# Fitting a nanobody to a DUF1033 family protein

A lysine on one strand of the target, a DUF1033 family protein from Bacilli, meets the starting nanobody in three ways: through a salt bridge, aromatic packing and a backbone hydrogen bond.

Target sequence: MYEVIYMKADFEPWWMFEGWEEEVLSRQTFFDECHAMNFLEETLSNLRVKYKNESVKKNCFFAFWSENEKLSCEACSDDLQIYHGIILLFEGRPYSKWK

Starting nanobody: DVQLVESGGGLVQPGGSLRLSCAYSGSISNFDSTDWYRQAPGKERELVAGIRIEIFKPADSTNYADSVKGRFTISRDSAKNTVYLQMNSLKPEDTAVYYCNARYIGRGELYDYWGQGTQVTVSS

Predicted structure:
């Protein structure tokens, strides 16, 4: 079972801090790897049009951001950078491309 | 901080057109959704049109109240931090104060912002 996860958080998706699941806004599930990869590539293409900054880890974690998208934090000294995160999961775990 | 400012209201004859603008500034420029509401004297505020950013699709999603479908068009210009409401074929019943409402979801919370409103009057 493949999943493409969309999350929005003040950290990049590859950290997977405890409770990160609470930051998930959408998910799409697939039985077939080809459908999952096609959907992922289409999603990434759309995000690259919308956001100028991207970072990728392990070919299954993708972070997109704009420098002007930050949240005020009363208890913080600075605004918090918001990241649009995409995660590709297989069987509930980060996808490995060499499977 | 975040501010929303509506503009573009005014007096127009039936059948005329206006374009409302909702310009936003501050630390957030990529709201998840922006809606136009209107409130006529003695009536409850009602949703007119909404636009929502879609992550899994290339185009934004839009929705309209039945009373304005085919006449009003909502759009977004992210480069200008502005959402527009193009109002065509205006009718006297469109007379109201129009408000923009922007919503942002971040850090597991919903942030909800309102403008002060702009008056639209359709009268012969």
């Amino acid at each position: 079972m493949y999943e493409v996860i969309y999350m929005k958080a003040d950290f990049e998706p590859w950290w997977m801090f405890e409770g990160w699941e609470e930051e998930v806004l959408s998910r799409q599930t697939f039985f077939d790897e080809c459908h999952a990869m096609n959907f992922l590539e289409e999603t990434l293409s759309n995000l690259r049009v919308k956001y100028k900054n991207e970072s990728v880890k392990k070919n299954c974690f993708f972070a997109f951001w704009s420098e002007n998208e930050k949240l005020s934090c009363e208890a913080c000294s600075d605004d918090l950078q918001i990241y649009h995160g995409i995660i590709l999961l297989f069987e509930g775990r980060p996808y490995s491309k060499w499977k | 901080d975040v501010q929303l400012v509506e503009s573009g209201g005014g007096l127009v004859q039936p059948g005329g057109s206006l374009r409302l603008s909702c310009a936003y500034s501050g630390s957030i420029s990529n709201f998840d959704s922006t809606d136009w509401y209107r409130q006529a004297p003695g009536k409850e505020r009602e949703l007119v049109a909404g636009i929502r950013i879609e992550i899994f699709k290339p185009a934004d999603s839009t929705n309209y109240a039945d009373s304005v479908k085919g006449r009003f068009t909502i759009s977004r210009d992210s480069a200008k931090n502005t959402v527009y409401l193009q109002m065509n074929s205006l009718k006297p019943e469109d007379t109201a104060v129009y408000y923009c409402n922007a919503r942002y979801i971040g850090r597991g919370e919903l942030y909800d912002y309102w403008g002060q409103g702009t008056q639209v009057t359709v009268s012969s």

All structures and binding effects here are computed, and none has been tested experimentally. Numbering runs sequentially along each chain, without an antibody scheme. Each step modifies the template, the best design so far. Replaced residues belong to the nanobody, and the partners they touch belong to the target.

## Step 1: S29->T

In CDR1, S29 hydrogen-bonds to target N68. If we introduce threonine, we see tighter predicted binding. T29 pairs backbone to backbone with N68, perhaps because its branched side chain steadies the loop. This design becomes the template.

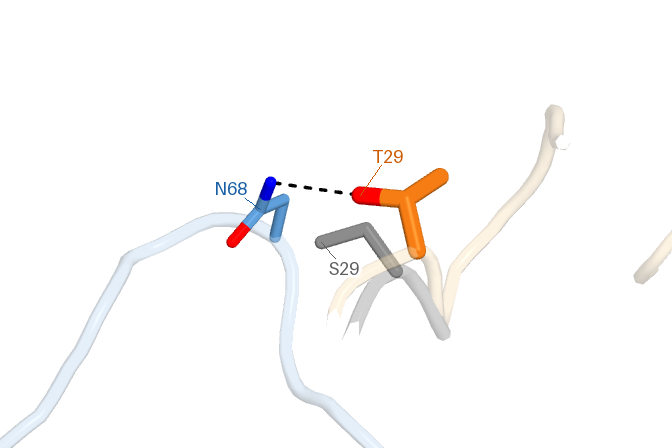
S29->T beside target N68, with the old side chain gray, the new orange and the target blue. In every panel, a dashed line is a polar contact in that particular model; some don't hold up in repeat predictions, and the text doesn't count them.

## Step 2: F56->W

In CDR2, F56 rests against target Y6, S26, F39 and T43. The predicted effect of tryptophan is neutral. It adds V4, R27, Q28 and I86 and trades a hydrogen bond with N46 for one with S26. The wider contact brings no clear gain, so F56 stays.

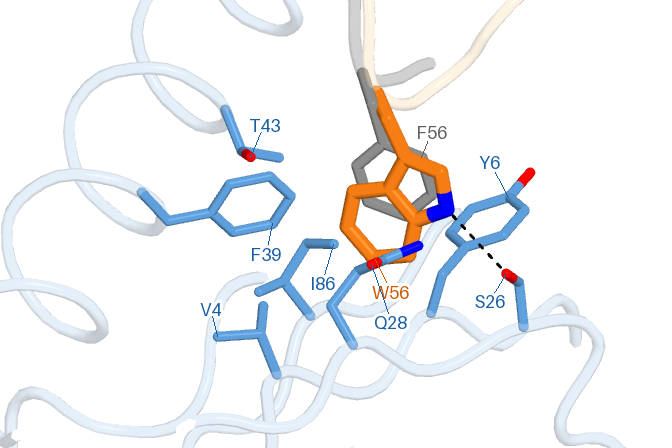
F56->W among target V4, Y6, S26, Q28, F39, T43 and I86.

## Step 3: G106->V

In CDR3, G106 grazes target L71. Our model estimates that valine leaves binding about unchanged. It reaches K8, A9, L71 and I82, but lost CDR1 contacts may offset this. The template keeps glycine.

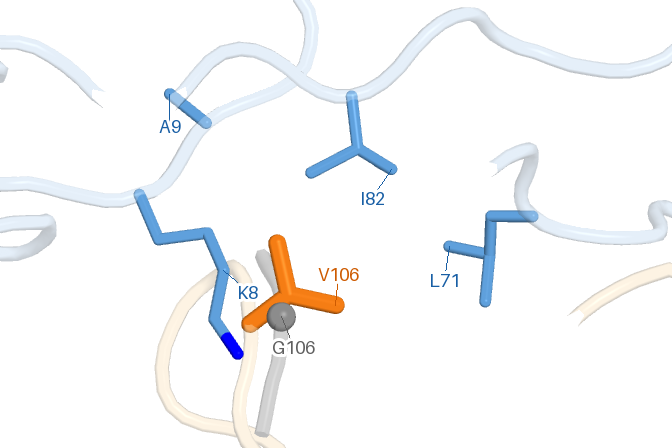
G106->V with target K8, A9, L71 and I82.

## Step 4: G108->R

The backbone of CDR3's G108 hydrogen-bonds to target E23. With arginine, we see much looser predicted binding. Salt bridges form with E22 and E23, but hydrogen bonds to target N68, K70 and S72 disappear, possibly outweighing them. Glycine stays.

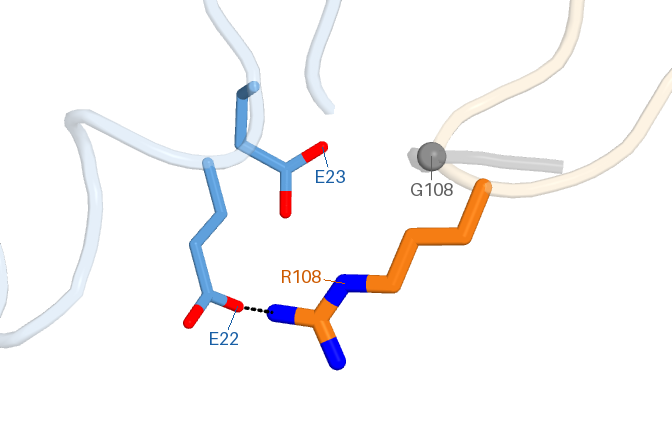
G108->R with target E22 and E23.

## Step 5: P58->N, Y104->M, G108->E

CDR2's P58 brushes target N46 and K50, CDR3's Y104 lies against K8, E69 and L71, and G108 bonds to E23. The predicted effect of these replacements is negative. M104 loses K8 packing and tyrosine's hydrogen bond to E69, E108 finds no stable partner, and N58 remains peripheral. Their separate costs are unknown, and none is kept.

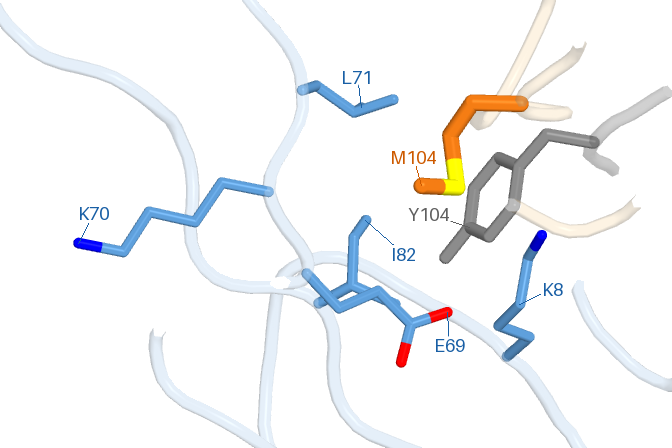
Y104->M with target K8, E69, K70, L71 and I82.

## Step 6: D32->T

CDR1's D32 forms a salt bridge with target K8. Our model estimates that threonine greatly diminishes binding. No reliable complex emerges, suggesting that the charge pair helps anchor the nanobody. D32 stays.

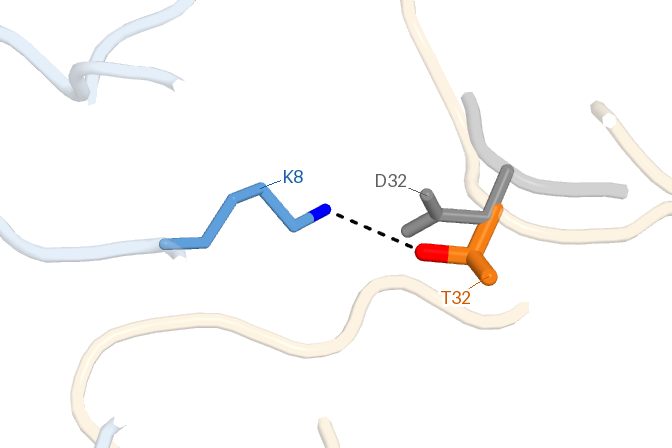
D32->T beside target K8.

## Step 7: S27->K, R107->Y, Y111->F

CDR1's S27 hydrogen-bonds to the backbone of target K70. In CDR3, R107 touches D10, L71, S72 and I82, and Y111 touches L71. If we replace all three, we see looser predicted binding. K27 gains a salt bridge to D79, but the K70 and S72 bonds vanish and F111 leaves L71. Any of these losses could matter, and the template stands.

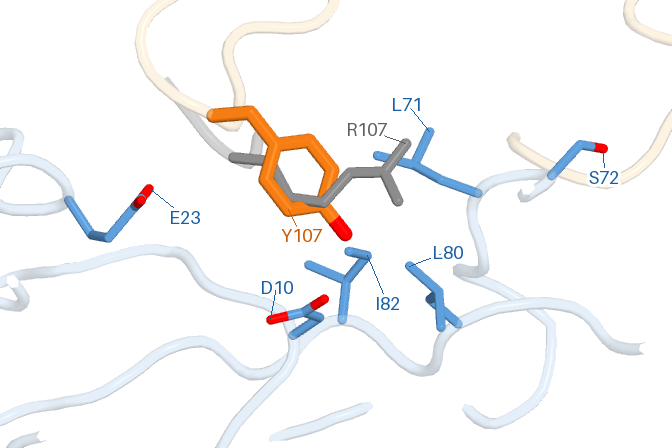
R107->Y with target D10, E23, L71, S72, L80 and I82.

## Step 8: Y104->E, R107->P, Y111->H

All three original residues lean on target L71. The predicted effect of replacing them is strongly negative, and the nanobody cannot be placed with confidence. Glutamate may repel target E69, or proline may distort CDR3. The set is discarded.

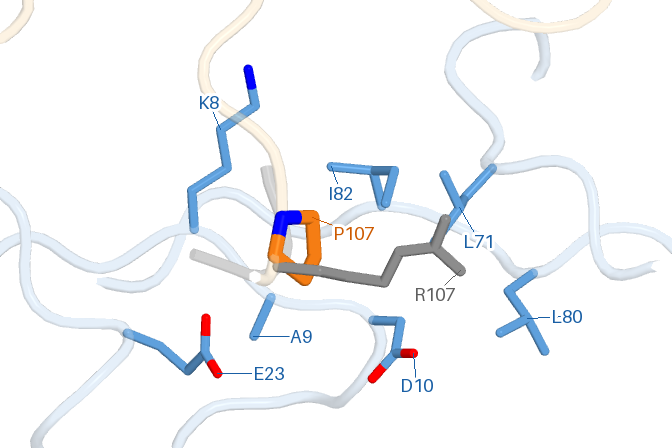
R107->P with target residues including K8, D10 and L71.

## Step 9: Y104->K

Y104 contacts target K8 and L71 and hydrogen-bonds to E69. Our model estimates that lysine sharply diminishes binding, leaving no dependable pose. Losing the ring while placing a positive charge near K8 is a plausible cause. Tyrosine stays.

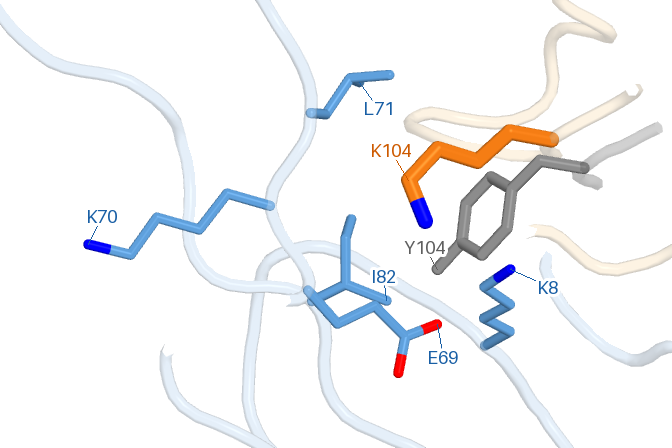
Y104->K with target K8, E69, K70, L71 and I82.

## Step 10: F56->W, G106->V, G108->R

F56 sits against target Y6, S26, F39 and T43, while the glycines meet L71 and E23. If we introduce these replacements together, we see much tighter predicted binding. W56 spreads across strand and helix residues, V106 nestles against K8, L71 and I82, and R108 touches E22. Binder R107 also forms a salt bridge with D10.

None helped alone, so the replacements appear to cooperate, perhaps because added packing holds the loops in a position that accommodates arginine. This design becomes the template.

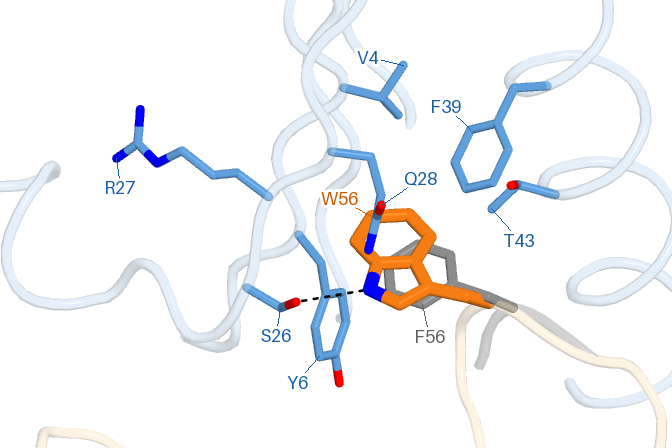
F56->W among target V4, Y6, S26, R27, Q28, F39 and T43.

## Step 11: S27->K

S27 now bonds to the backbones of target E69 and K70. The predicted effect of lysine is neutral. It preserves the backbone pairing and adds a bond to S72 and a salt bridge to D79, whose value may be offset by shedding water. Serine stays.

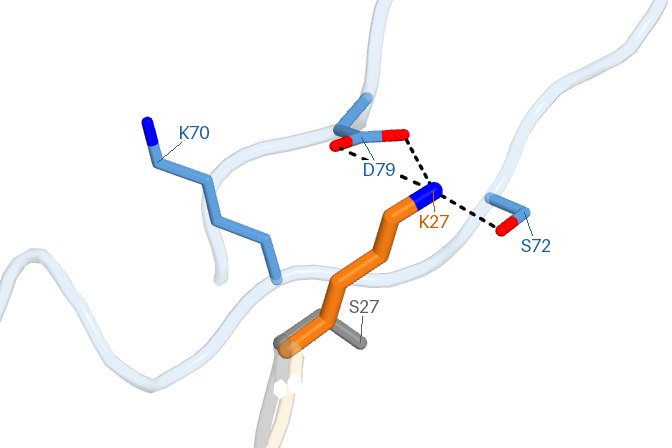
S27->K with target K70, S72 and D79.

## Step 12: W56->F

W56 covers the patch around target Y6 and F39 and hydrogen-bonds to S26. Our model estimates that restoring phenylalanine diminishes binding. The smaller ring loses V4, I86 and that bond. Tryptophan evidently contributes in this background and is retained.

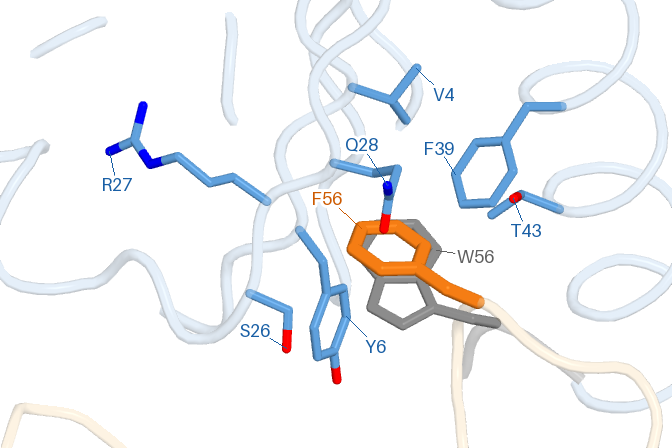
W56->F among target V4, Y6, S26, R27, Q28, F39 and T43.

## Step 13: Y104->V, V106->H, R107->M

Y104 and V106 share target K8 and I82, while R107 pairs with D10. With all three replaced, we see much looser predicted binding. V104 scarcely reaches K8 or E69, H106 meets D10, L71 and I82, and M107 touches A9 and E23. The missing ring and salt bridge may both contribute. The template stands.

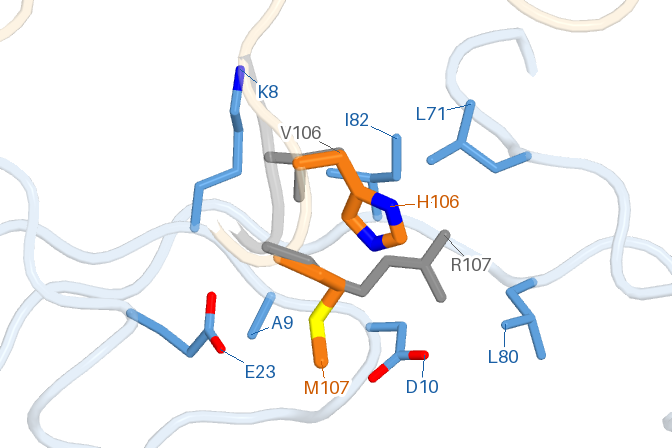
V106->H and R107->M with target residues including A9, D10, E23, L71 and I82.

## Step 14: P58->Q

P58 rests on N46 in a target helix. The predicted effect of glutamine is negative. It only skims N46, V49 and K50, and CDR2 may miss proline's rigidity. Proline stays.

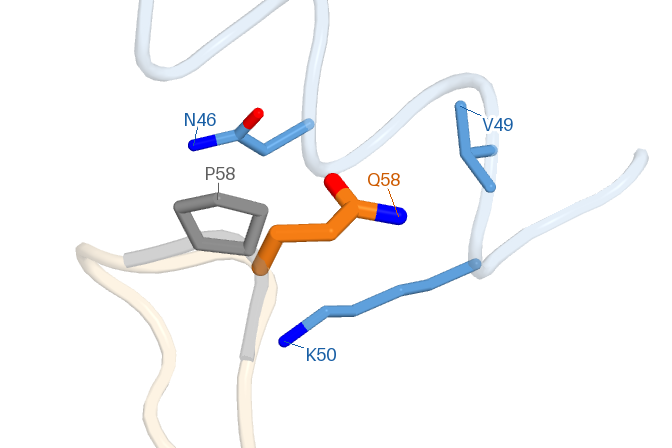
P58->Q with target N46, V49 and K50.

## Step 15: V106->I

V106 fits against target K8, L71 and I82. Our model estimates that isoleucine diminishes binding. It adds A9, but CDR1 loses hydrogen bonds to target N68, E69 and K70, as though the extra carbon shifts the nanobody. Valine stays.

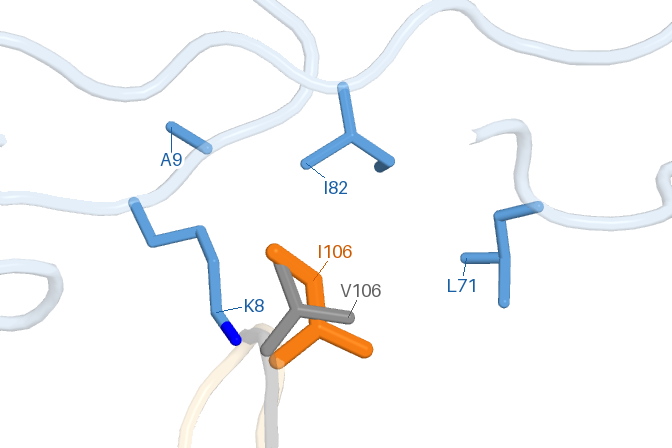
V106->I with target K8, A9, L71 and I82.

## Step 16: R107->N

R107 forms a salt bridge with target D10. If we introduce asparagine, we see looser predicted binding. N107 makes a backbone hydrogen bond to E23, apparently a poor substitute for the charge pair. Arginine is retained.

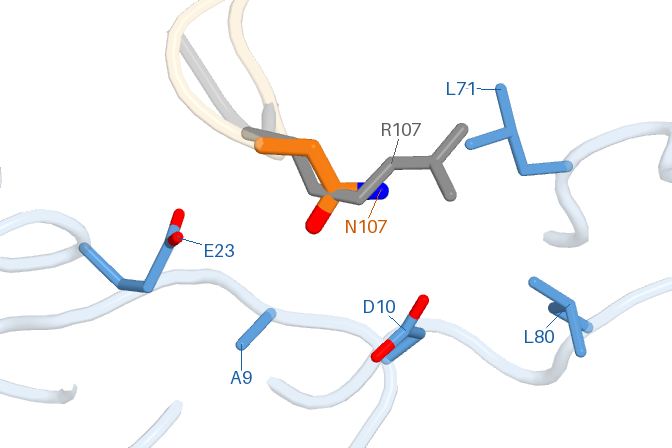
R107->N with target A9, D10, E23, L71 and L80.

## Step 17: Y104->L, R107->P, R108->Y

Y104 bonds to target E69, R107 pairs with D10, and R108 touches E22. The predicted effect of these replacements is strongly negative. L104 merely touches E69, P107 meets K8, E23 and L25, and Y108 remains on E22. Binder D32 also approaches the like charge of target E69. The cost cannot be assigned to one replacement, and none is kept.

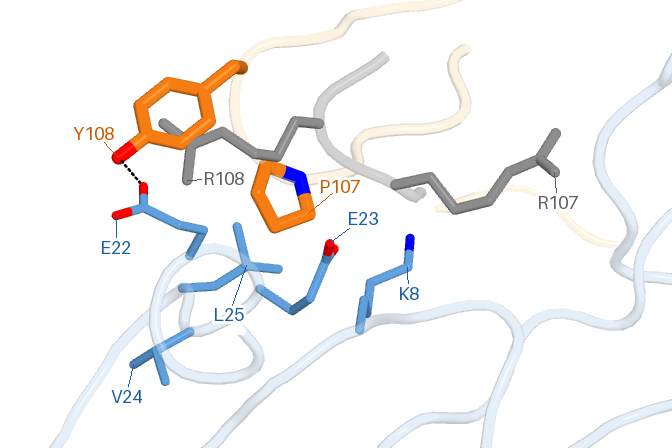
R107->P and R108->Y near target K8, E22, E23, V24 and L25, with the old binder laid onto the new pose.

## Step 18: V106->L

V106 contacts target K8, L71 and I82. Our model estimates that leucine greatly diminishes binding. It keeps those partners, while CDR1 loses the same bonds as with isoleucine. Extra bulk again seems unwelcome, though the contacts do not explain the larger penalty. Valine remains.

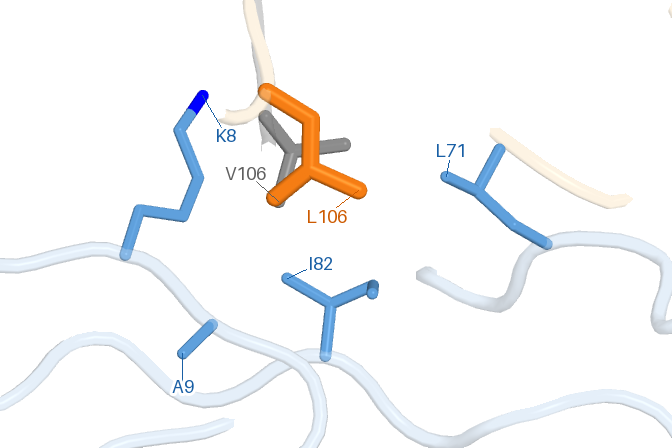
V106->L with target K8, A9, L71 and I82.

## Step 19: I105->Y

In CDR3, I105 makes a backbone hydrogen bond to target K8. If we introduce tyrosine, we see tighter predicted binding. The bond persists and the ring reaches L25, probably burying more nonpolar surface. This design becomes the template.

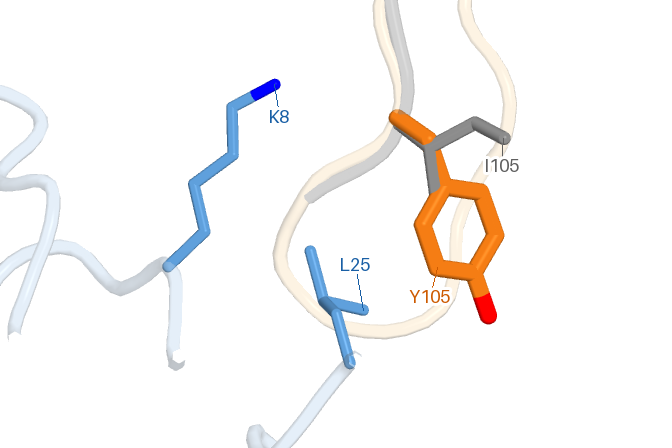
I105->Y with target K8 and L25.

## The resulting design

The best design carries S29->T, F56->W, I105->Y, V106 in place of glycine and G108->R, and its predicted binding is far better than the start's.

Final nanobody: DVQLVESGGGLVQPGGSLRLSCAYSGSITNFDSTDWYRQAPGKERELVAGIRIEIWKPADSTNYADSVKGRFTISRDSAKNTVYLQMNSLKPEDTAVYYCNARYYVRRELYDYWGQGTQVTVSS

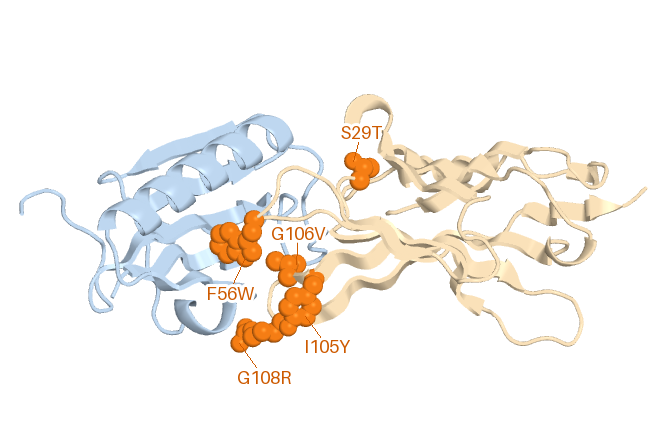
The final complex, with the target pale blue, the nanobody pale orange and changed side chains as orange spheres.

## What this target wants

The predictions favor surrounding target K8 with an aspartate at binder position 32, a tyrosine at 104 that also bonds to target E69, and a compact valine at 106. Tyrosine at 105 extends this patch to target L25, while arginines at 107 and 108 complement the target's acidic D10, E22 and E23. In CDR2, they favor tryptophan at 56 against the target's Y6 and F39 patch and proline at 58 against N46. In CDR1, threonine at 29 suits the target loop at N68.

The models argue against removing the charge at 32 or 107, putting lysine at 104, or enlarging valine at 106. They also warn against installing R108 alone: its predicted benefit appears only as part of a set with W56 and V106.